Engineering a nanobody against mouse Wdr54

The nanobody covered a patch of mouse WD repeat-containing protein 54 (Wdr54) made up of a short helix and neighbouring strands and loops, with both charged and hydrophobic side chains. All structures and binding outcomes described here were predicted by computation, and none was measured.

Target sequence: MFRRERSIPLRSSAAALSNNLSVLQLPARDLTHFGVVHGPSAQLLSAAPEGVPLAQRQLHVKEGAGVSPPLITQVHWCVLPFRVLLVLTSHRGIQMYESDGSVMVYWHALDSGDASSVQAMFARGIAASVHFICVGTCSGRVLVFDIPAKGPNIVLSEELAGHQTPITDIATERAQGQDGVADMVTADDSGVLCVWRSGPEFTLLTRIPGFGVPCPSVQLWQGIVAAGYGNGQVRLYDASTGALHVQISAHARTISALDLAPEVGKLLSAAEDTFVHIWKLNRNPESGSIEVEHCHGECISDTQVCGARFCDPLGSSFAVTGYDLAEILRFGTV

Starting nanobody, numbered sequentially rather than by an antibody scheme: EVQLLESGGGEVQPGGSLRLSCAASGFTFSSYEISWYRQAPGKQREWVSTIRSGGHTNYAESVKGRFTISRDNAKNTLYLQMSSLRAEDTAVYYCAAYSDYWSLEMDHWGQGTLVTVKP

Predicted complex (target, then binder):
């Protein structure tokens, strides 16, 4: 039972990119930070439920001598045990900032090798895993950066090889796990999924083969991989076995966002078909099978959804960005 | 130098009232989000109430309807009016400030003032 709430104006519209809304939830302050990408710029906004943005900032793709277009692919707040960094990926590389976007603390340029500007390198897919930040690339490699508790001494510590097509999204386990260990799922343009466990070296636990359809968005919660596909399907897999438990024809077009409210087990799916759906995930206590229940459907009139995220851990509110829409739409219960 | 100084604490009977003050100096008070926190003996510090620079207020559920936060920007002073006090309100009360809306942690803390509600 969601109602439309006051929207947040953007200086420029959201670009037509999957996962084009990032949030940092600050429930103790009753604030949410939002990040939205358009071309060479990412707009950051801090807003409370009662009003328009209280603060805003823009980030730009790094200037340089490269031939790659100055296009951002994603922006994401990486929450680590001792630190929060804001990470921006683009066709030029990876820029990491202090959490407020004020200071760039790290830059990683992508090597183009022998590729022309038409085949330019890009980074896409960002997640924090314990004290690591993992970033996908167009080759299917995932770069693992070891993040110190303080300061700029960030190191590329590992490259993961599990994919042969561009990484689309990366997500870390949303449920509380063992100290110092976190599972992570990576997805690619062919629909292949890999589940990894963090450690001194990341270990591949599970590889789920694709079926010829891209997987733009993934989530991982309580050993459930939720995957949203280019054909509008949501699929739920057991992360340890890779077994498909649920296949839902959830949307008529490409799923462009998935998010999860971890305290209540609610999954949000959003797509280019202009719909946002909310699902409740459970395991059957007798069989152990993953089950799903549809909770809510919202039609976002006249816009293809590019991003959608819950604004709180209980899933009581969510926000939406749409192609060529110059505002962030908000929805809340009661 | 930024300073936050609480006052107004004391002993009170159940059902009584107290008004806490927090005098601020060394920064542009009117631009800051300022909060009250409290810490009972042996417990973690907990959030009580916040007032933003624009005057919007928010309260923890445990104090909603009994406590009122306010600010006087001309005097650089934050207030907490407490009424219908209960034994569980016994704590050291702190004022604290965020430097801006982007901050993830409180930048400045006061020394605290003790409130005791007799059982």
């Amino acid at each position: 039972m969601f109602r439309r709430e006051r929207s947040i104006p953007l200086r420029s519209s959201a670009a037509a990119l999957s996962n084009n809304l990032s949030v940092l939830q600050l429930p103790a302050r009753d604030l949410t930070h939002f990040g939205v990408v358009h071309g060479p710029s990412a707009q950051l906004l801090s807003a409370a439920p009662e009003g328009v943005p209280l603060a805003q900032r823009q980030l730009h793709v790094k200037e340089g001598a490269g031939v790659s277009p100055p296009l951002i692919t994603q922006v994401h707040w990486c929450v680590l045990p001792f630190r929060v960094l804001l990470v921006l990926t683009s066709h030029r590389g990876i820029q990491m900032y202090e959490s407020d976007g004020s200071v760039m603390v790290y830059w990683h340029a992508l090597d183009s090798g022998d590729a022309s500007s038409v085949q330019a390198m890009f980074a896409r897919g960002i997640a924090a895993s314990v004290h690591f930040i993992c970033v996908g690339t167009c080759s299917g490699r995932v770069l693992v950066f070891d993040i110190p508790a303080k300061g700029p001494n960030i190191v590329l510590s590992e490259e993961l090889a599990g994919h042969q097509t561009p990484i689309t999204d990366i997500a870390t386990e949303r449920a509380q796990g063992q100290d110092g260990v976190a599972d992570m799922v990576t997805a690619d343009d062919s629909g292949v999924l890999c589940v990894w466990r963090s450690g001194p070296e990341f270990t591949l636990l599970t590889r789920i083969p694709g079926f010829g359809v891209p997987c733009p968005s993934v989530q991982l919660w309580q050993g459930i991989v939720a995957a949203g596909y280019g054909n509008g399907q949501v699929r739920l897999y057991d992360a340890s076995t890779g077994a498909l438990h649920v296949q839902i024809s959830a949307h008529a077009r490409t799923i462009s966002a998935l998010d999860l409210a971890p305290e209540v087990g609610k999954l949000l799916s959003a797509a280019e078909d202009t719909f946002v759906h909310i699902w409740k995930l459970n395991r059957n206590p007798e069989s152990g099978s993953i089950e799903v229940e549809h909770c809510h459907g919202e039609c976002i009139s006249d816009t293809q959804v590019c991003g959608a995220r819950f604004c709180d851990p209980l899933g009581s509110s969510f926000a939406v960005t749409g192609y060529d829409l110059a505002e962030i739409l908000r929805f809340g219960t009661v | 130098e930024v300073q936050l100084l609480e006052s107004g604490g004391g002993e009170v009977q159940p059902g009584g009232s107290l008004r806490l003050s927090c005098a601020a100096s060394g920064f542009t008070f009117s631009s800051y989000e300022i909060s009250w926190y409290r810490q009972a003996p042996g417990k973690q510090r907990e959030w009580v109430s916040t007032i933003r620079s624009g005057g919007h207020t928010n309260y923890a559920e445990s104090v909603k309807g009994r406590f009122t936060i306010s600010r006087d920007n001309a005097k650089n002073t934050l207030y907490l009016q407490m009424s219908s006090l209960r034994a569980e309100d016994t704590a050291v009360y702190y004022c604290a400030a965020y430097s801006d809306y982007w901050s993830l942690e409180m930048d400045h803390w006061g020394q605290g003032t003790l409130v005791t509600v007799k059982p």

At the outset, target Arg29 in the helix formed a salt bridge with binder Glu33, lay against binder Tyr98 and hydrogen-bonded to the CDR3 backbone. CDR2 reached target Asp30 and Glu50, while binder Trp102 and Leu104 rested mainly on the strands. Each step changed the best nanobody so far, called the template.

1. Arginine in place of both His56 and Ala97 was predicted to be beneficial. In CDR2, His56 had rested against target Glu50, whereas Arg56 formed salt bridges with target Asp30 and Glu50 and touched Pro49. Binder Trp47 gained contact with target Ala28, although binder Arg52 lost its bridge to Glu50. Charge pairing may have helped, but so may Arg97, despite making no steady contact. Both changes entered the template.

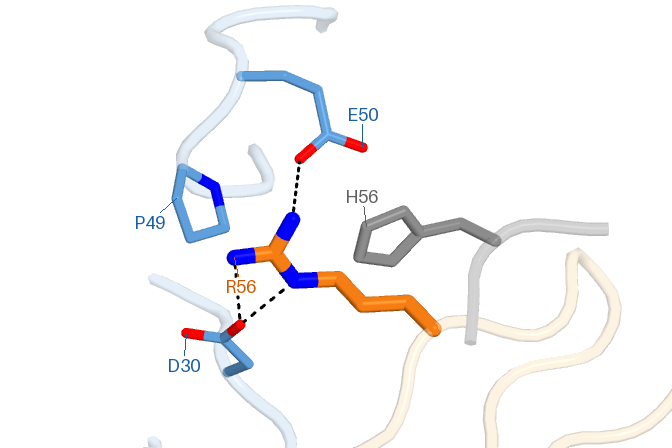
Arginine in place of His56 beside target Asp30, Pro49 and Glu50, with the old side chain gray, the new one orange and target residues blue. These views use one predicted model apiece and draw its polar contacts as dashes; a bond that most other predictions lack is treated as absent in the text.

2. With glutamine in place of Tyr98, the predicted effect was strongly negative. The CDR3 tyrosine had lain against target Arg29, and without it the nanobody could not be placed reliably. Glutamine probably lacked the broad, flat face that an aromatic ring offers arginine. Tyr98 stayed.

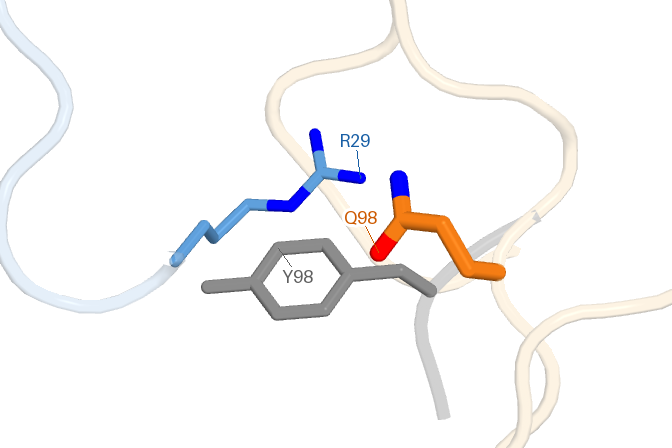
Glutamine in place of Tyr98, with target Arg29.

3. Tyrosine in place of Arg56 had a positive predicted effect. The salt bridges to target Asp30 and Glu50 gave way to a hydrogen bond and close packing with Asp30. A polar ring apparently suited this position better than a flexible positive side chain, even beside two acids. Tyr56 was carried forward.

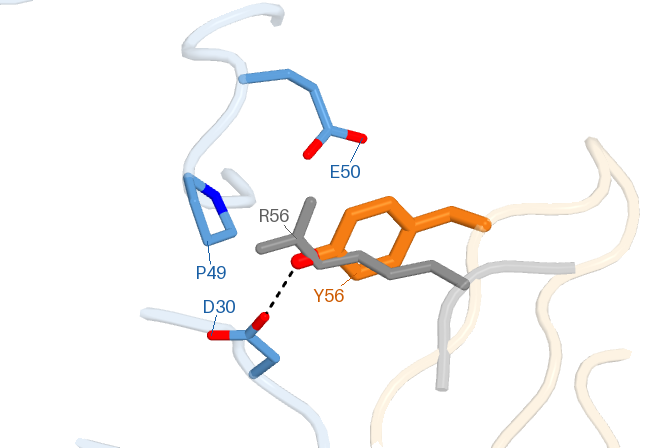
Tyrosine in place of Arg56, with target Asp30, Pro49 and Glu50.

4. Arginine in place of Gly54, with histidine in place of Tyr56, was predicted to be neutral. Histidine reproduced tyrosine's hydrogen bond and packing with target Asp30, and Arg54, also in CDR2, found no lasting partner. Binder Asn58 gained hydrogen bonds to the backbone of target Pro27 and Ala28, without net benefit. The template stood.

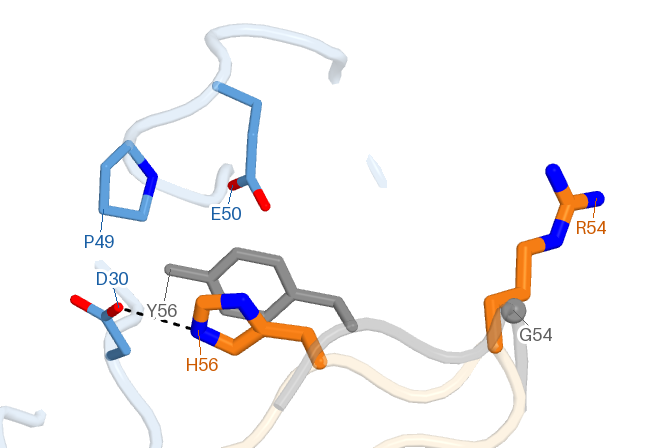
Histidine in place of Tyr56 and arginine in place of Gly54, with target Asp30, Pro49 and Glu50.

5. Methionine in place of binder Asp100 and leucine in place of Trp102 were together predicted to be strongly deleterious. No dependable arrangement of the complex emerged. Binder Asp100 had bonded to target Arg29 through its backbone, while Trp102 had spanned target His33, Leu44 to Ser46, Ala55 to Arg57 and the target's own Asp100. Leucine was plausibly too small for that surface, although the two CDR3 changes were not separated. Neither was kept.

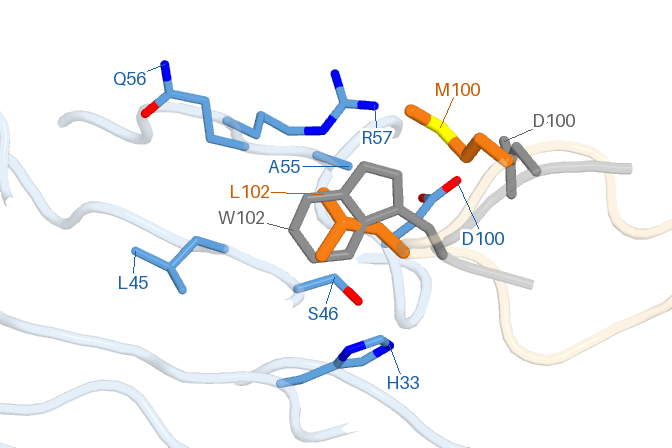
Leucine in place of Trp102 and methionine in place of binder Asp100, with target His33, Leu45, Ser46, Ala55, Gln56, Arg57 and Asp100.

6. For lysine in place of Tyr98, the predicted effect was strongly negative. The nanobody's position again became uncertain. Lysine removed the ring that had met target Arg29 and may also have repelled its positive charge. The template kept tyrosine.

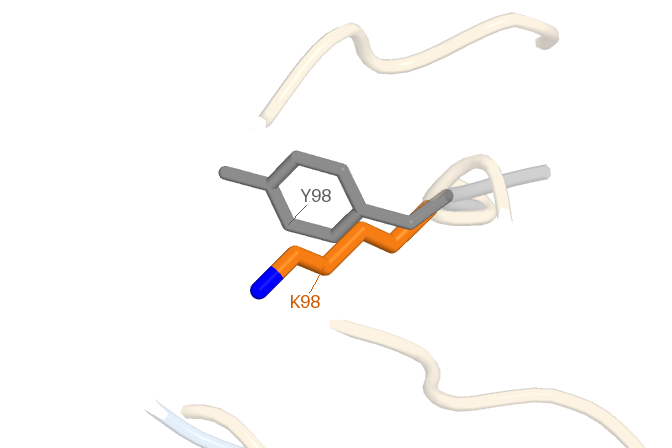
Lysine in place of Tyr98, with the old binder overlaid on the new pose and no target residue near enough to draw.

7. Histidine in place of Tyr56, with leucine in place of Ala60, was predicted to be beneficial. Tyrosine had engaged only target Asp30, whereas histidine hydrogen-bonded to both Asp30 and Glu50. Binder Glu33 added packing against target Arg29, and binder Asn58 bonded to the backbone of target Pro27. Framework Leu60 made no persistent contact, but an indirect contribution remained possible, since His56 had brought no gain alongside Arg54. Both changes were adopted.

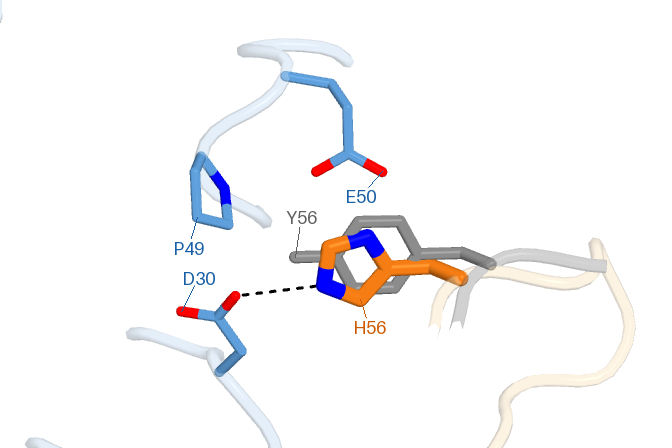
Histidine in place of Tyr56, with target Asp30, Pro49 and Glu50.

8. Lysine in place of His56 and asparagine in place of Leu104 had a strongly negative predicted effect. The complex could not be modelled with confidence. In CDR3, Leu104 had nestled among target Leu24, Leu26, Val84 and Ser99, a largely hydrophobic site likely to disfavor a polar amide. Losing histidine's bonds to target Asp30 and Glu50 could also have mattered. Both changes were dropped.

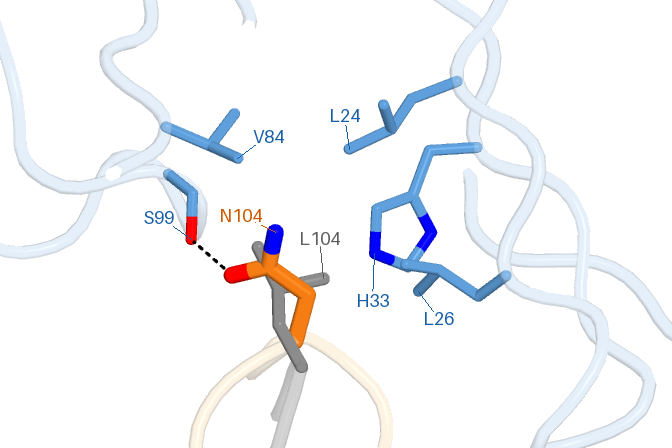
Asparagine in place of Leu104, with target Leu24, Leu26, His33, Val84 and Ser99.

9. Isoleucine in place of Tyr101, with glutamine in place of Trp102, was predicted to be strongly deleterious. Ile101 preserved the backbone bond to target Arg29 and the contacts with target Leu54 and Ala55, adding Leu31. Gln102 retained only target His33 and Ala55 from tryptophan's wide footprint. That shrinkage was the likelier cause, though some packing by CDR1 and CDR2 also disappeared. The template was unchanged.

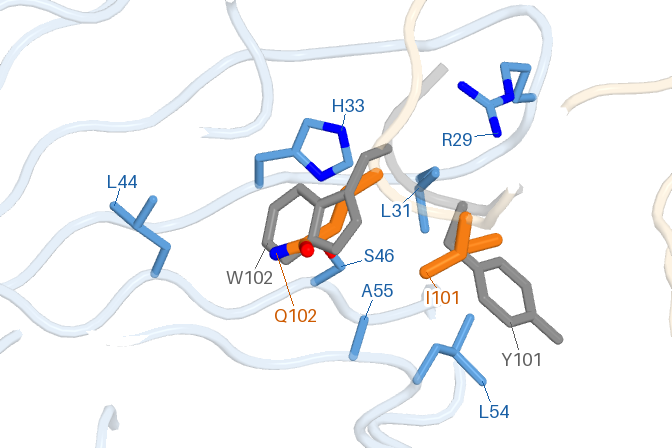
Glutamine in place of Trp102 and isoleucine in place of Tyr101, with target Arg29, Leu31, His33, Leu44, Ser46, Leu54 and Ala55.

10. With asparagine in place of Ser35, histidine in place of Thr50 and alanine in place of Leu60, the predicted effect was negative. In CDR2, Thr50 had only grazed target Ala28, while the bulkier His50 leaned on target Asp30. Positions 35 and 60 had no steady contact before or after. Other contacts with Asp30 appeared, but binder Glu33, Trp47 and Arg52 lost packing against target Arg29, Ala28 and Leu54, respectively, suggesting a less favorable seating. None of the changes was retained.

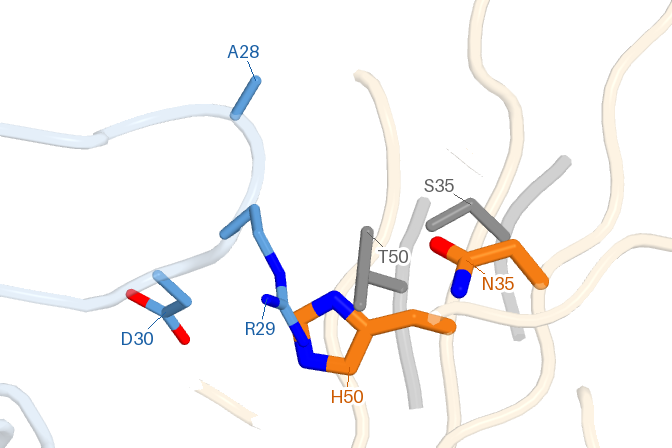
Histidine in place of Thr50 and asparagine in place of Ser35, with target Ala28, Arg29 and Asp30.

11. Histidine in place of Thr50, alanine in place of Leu60 and arginine in place of Glu105 were jointly predicted to be beneficial. This time His50 lay against target Arg29, and binder Trp47 kept its contact with target Ala28. In CDR3, Arg105 brushed target Phe82, where glutamate had had no partner. The contrast with step 10 therefore came from retaining Ser35, adding Arg105, or both, perhaps through the placement of histidine. This design became the template.

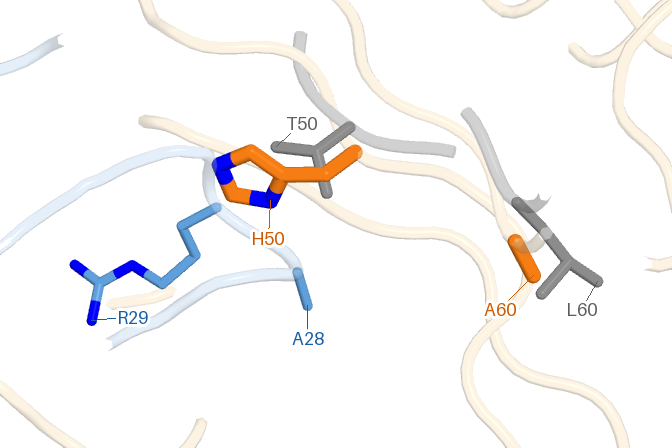
Histidine in place of Thr50 and alanine in place of Leu60, with target Ala28 and Arg29.

12. Methionine in place of Ile34, glutamate in place of Arg105 and valine in place of His108 had a neutral predicted effect. Positions 34 in CDR1 and 108 in CDR3 did not engage the target, and the charge reversal removed only a glancing contact with target Phe82. Arg105 thus seemed dispensable in this combination, but the template remained as it was.

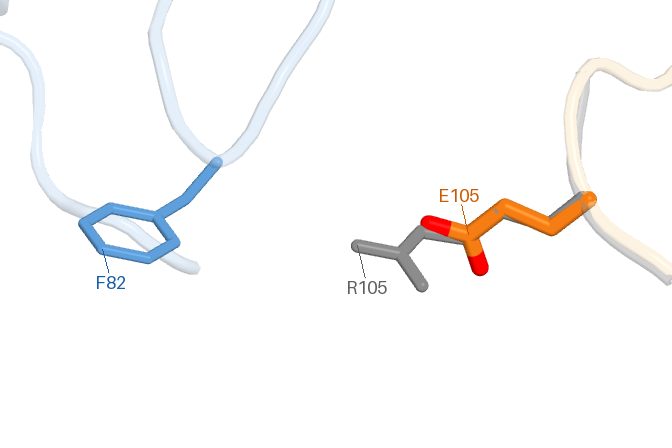
Glutamate in place of Arg105, with target Phe82.

13. Tryptophan in place of Tyr98, again with glutamate in place of Arg105 and valine in place of His108, was predicted to be neutral. Tryptophan met target Arg29 as tyrosine had, and binder Tyr101 gained contact with target Ala55. Set beside the glutamine and lysine results, this suggested that position 98 needed an aromatic face rather than tyrosine specifically. Nothing was carried forward.

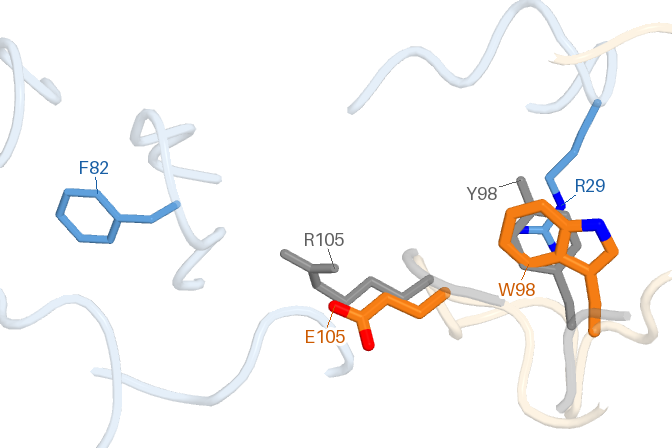
Tryptophan in place of Tyr98 and glutamate in place of Arg105, with target Arg29 and Phe82.

14. For asparagine in place of Arg52, the predicted effect was negative. This CDR2 arginine had hydrogen-bonded to the backbone of target Arg29 and Asp30 and formed a salt bridge with target Glu50. Asparagine sustained none of these contacts, presumably because it was shorter and uncharged. Arg52 stayed.

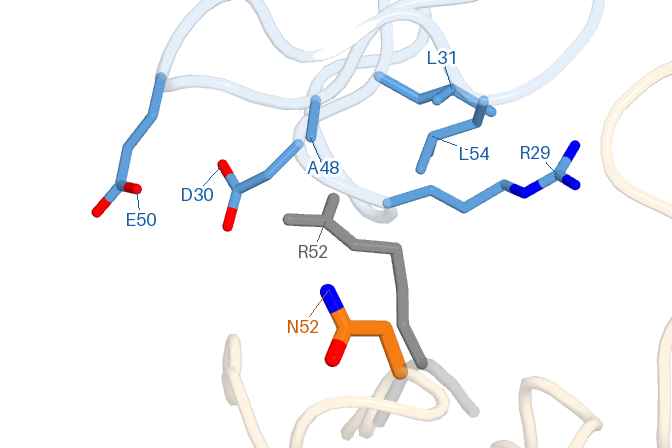
Asparagine in place of Arg52, with target Arg29, Asp30, Leu31, Ala48, Glu50 and Leu54.

15. Alanine in place of Ser103, leucine in place of Met106 and valine in place of His108, all in CDR3, were predicted to be deleterious. Ala103 kept the backbone bond to target Arg29, and the other two positions still lacked steady contacts, so local interactions did not explain the result. Farther away, binder Trp47 and Asn58 let go of the target helix while binder His50 and Arg52 gained contacts, possibly reflecting a shift in seating. The changes were discarded.

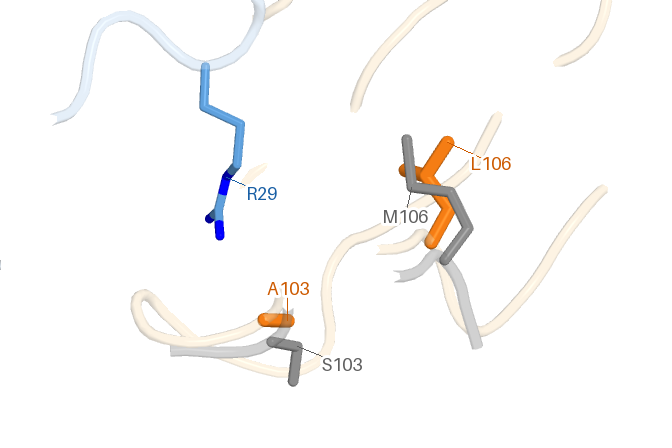
Alanine in place of Ser103 and leucine in place of Met106, with target Arg29.

The best design overall was the template from step 11: EVQLLESGGGEVQPGGSLRLSCAASGFTFSSYEISWYRQAPGKQREWVSHIRSGGHTNYAESVKGRFTISRDNAKNTLYLQMSSLRAEDTAVYYCARYSDYWSLRMDHWGQGTLVTVKP

It differed from the start by histidine in place of Thr50, arginine in place of Ala97 and arginine in place of Glu105, positions 56 and 60 having reverted. The combined predicted effect was strongly positive, and the interface was modelled with confidence.

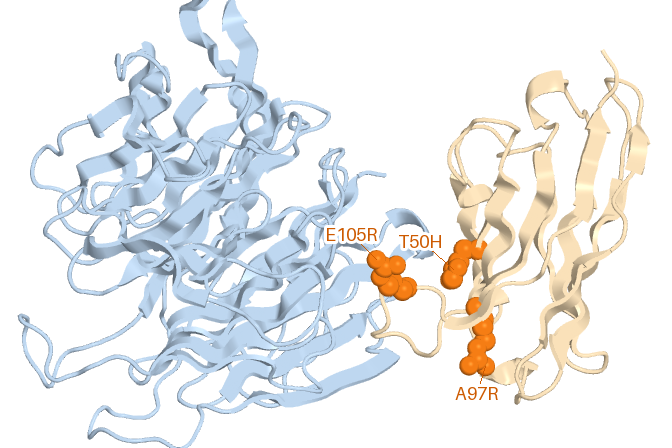
The final complex, with the target pale blue, the binder pale orange and side chains that differ from the start as orange spheres.

The predictions favored a binder that surrounded target Arg29 with an acid at position 33, an aromatic ring at 98 and the backbone of positions 100, 101 and 103. Over the target's strands, they favored a large aromatic at binder position 102 and a hydrophobic side chain at 104, although both inferences rested on paired changes. Near target Asp30 and Glu50, they favored arginine at binder position 52 and a hydrogen-bonding ring, histidine or tyrosine, at 56. Binder Trp47 and Asn58 completed the hold on the helix, while the value of His50 appeared to depend on its context. The changes to avoid, by these predictions, were a non-aromatic polar or positive residue at 98, a smaller side chain at 102, a polar one at 104 and a short, neutral one at 52.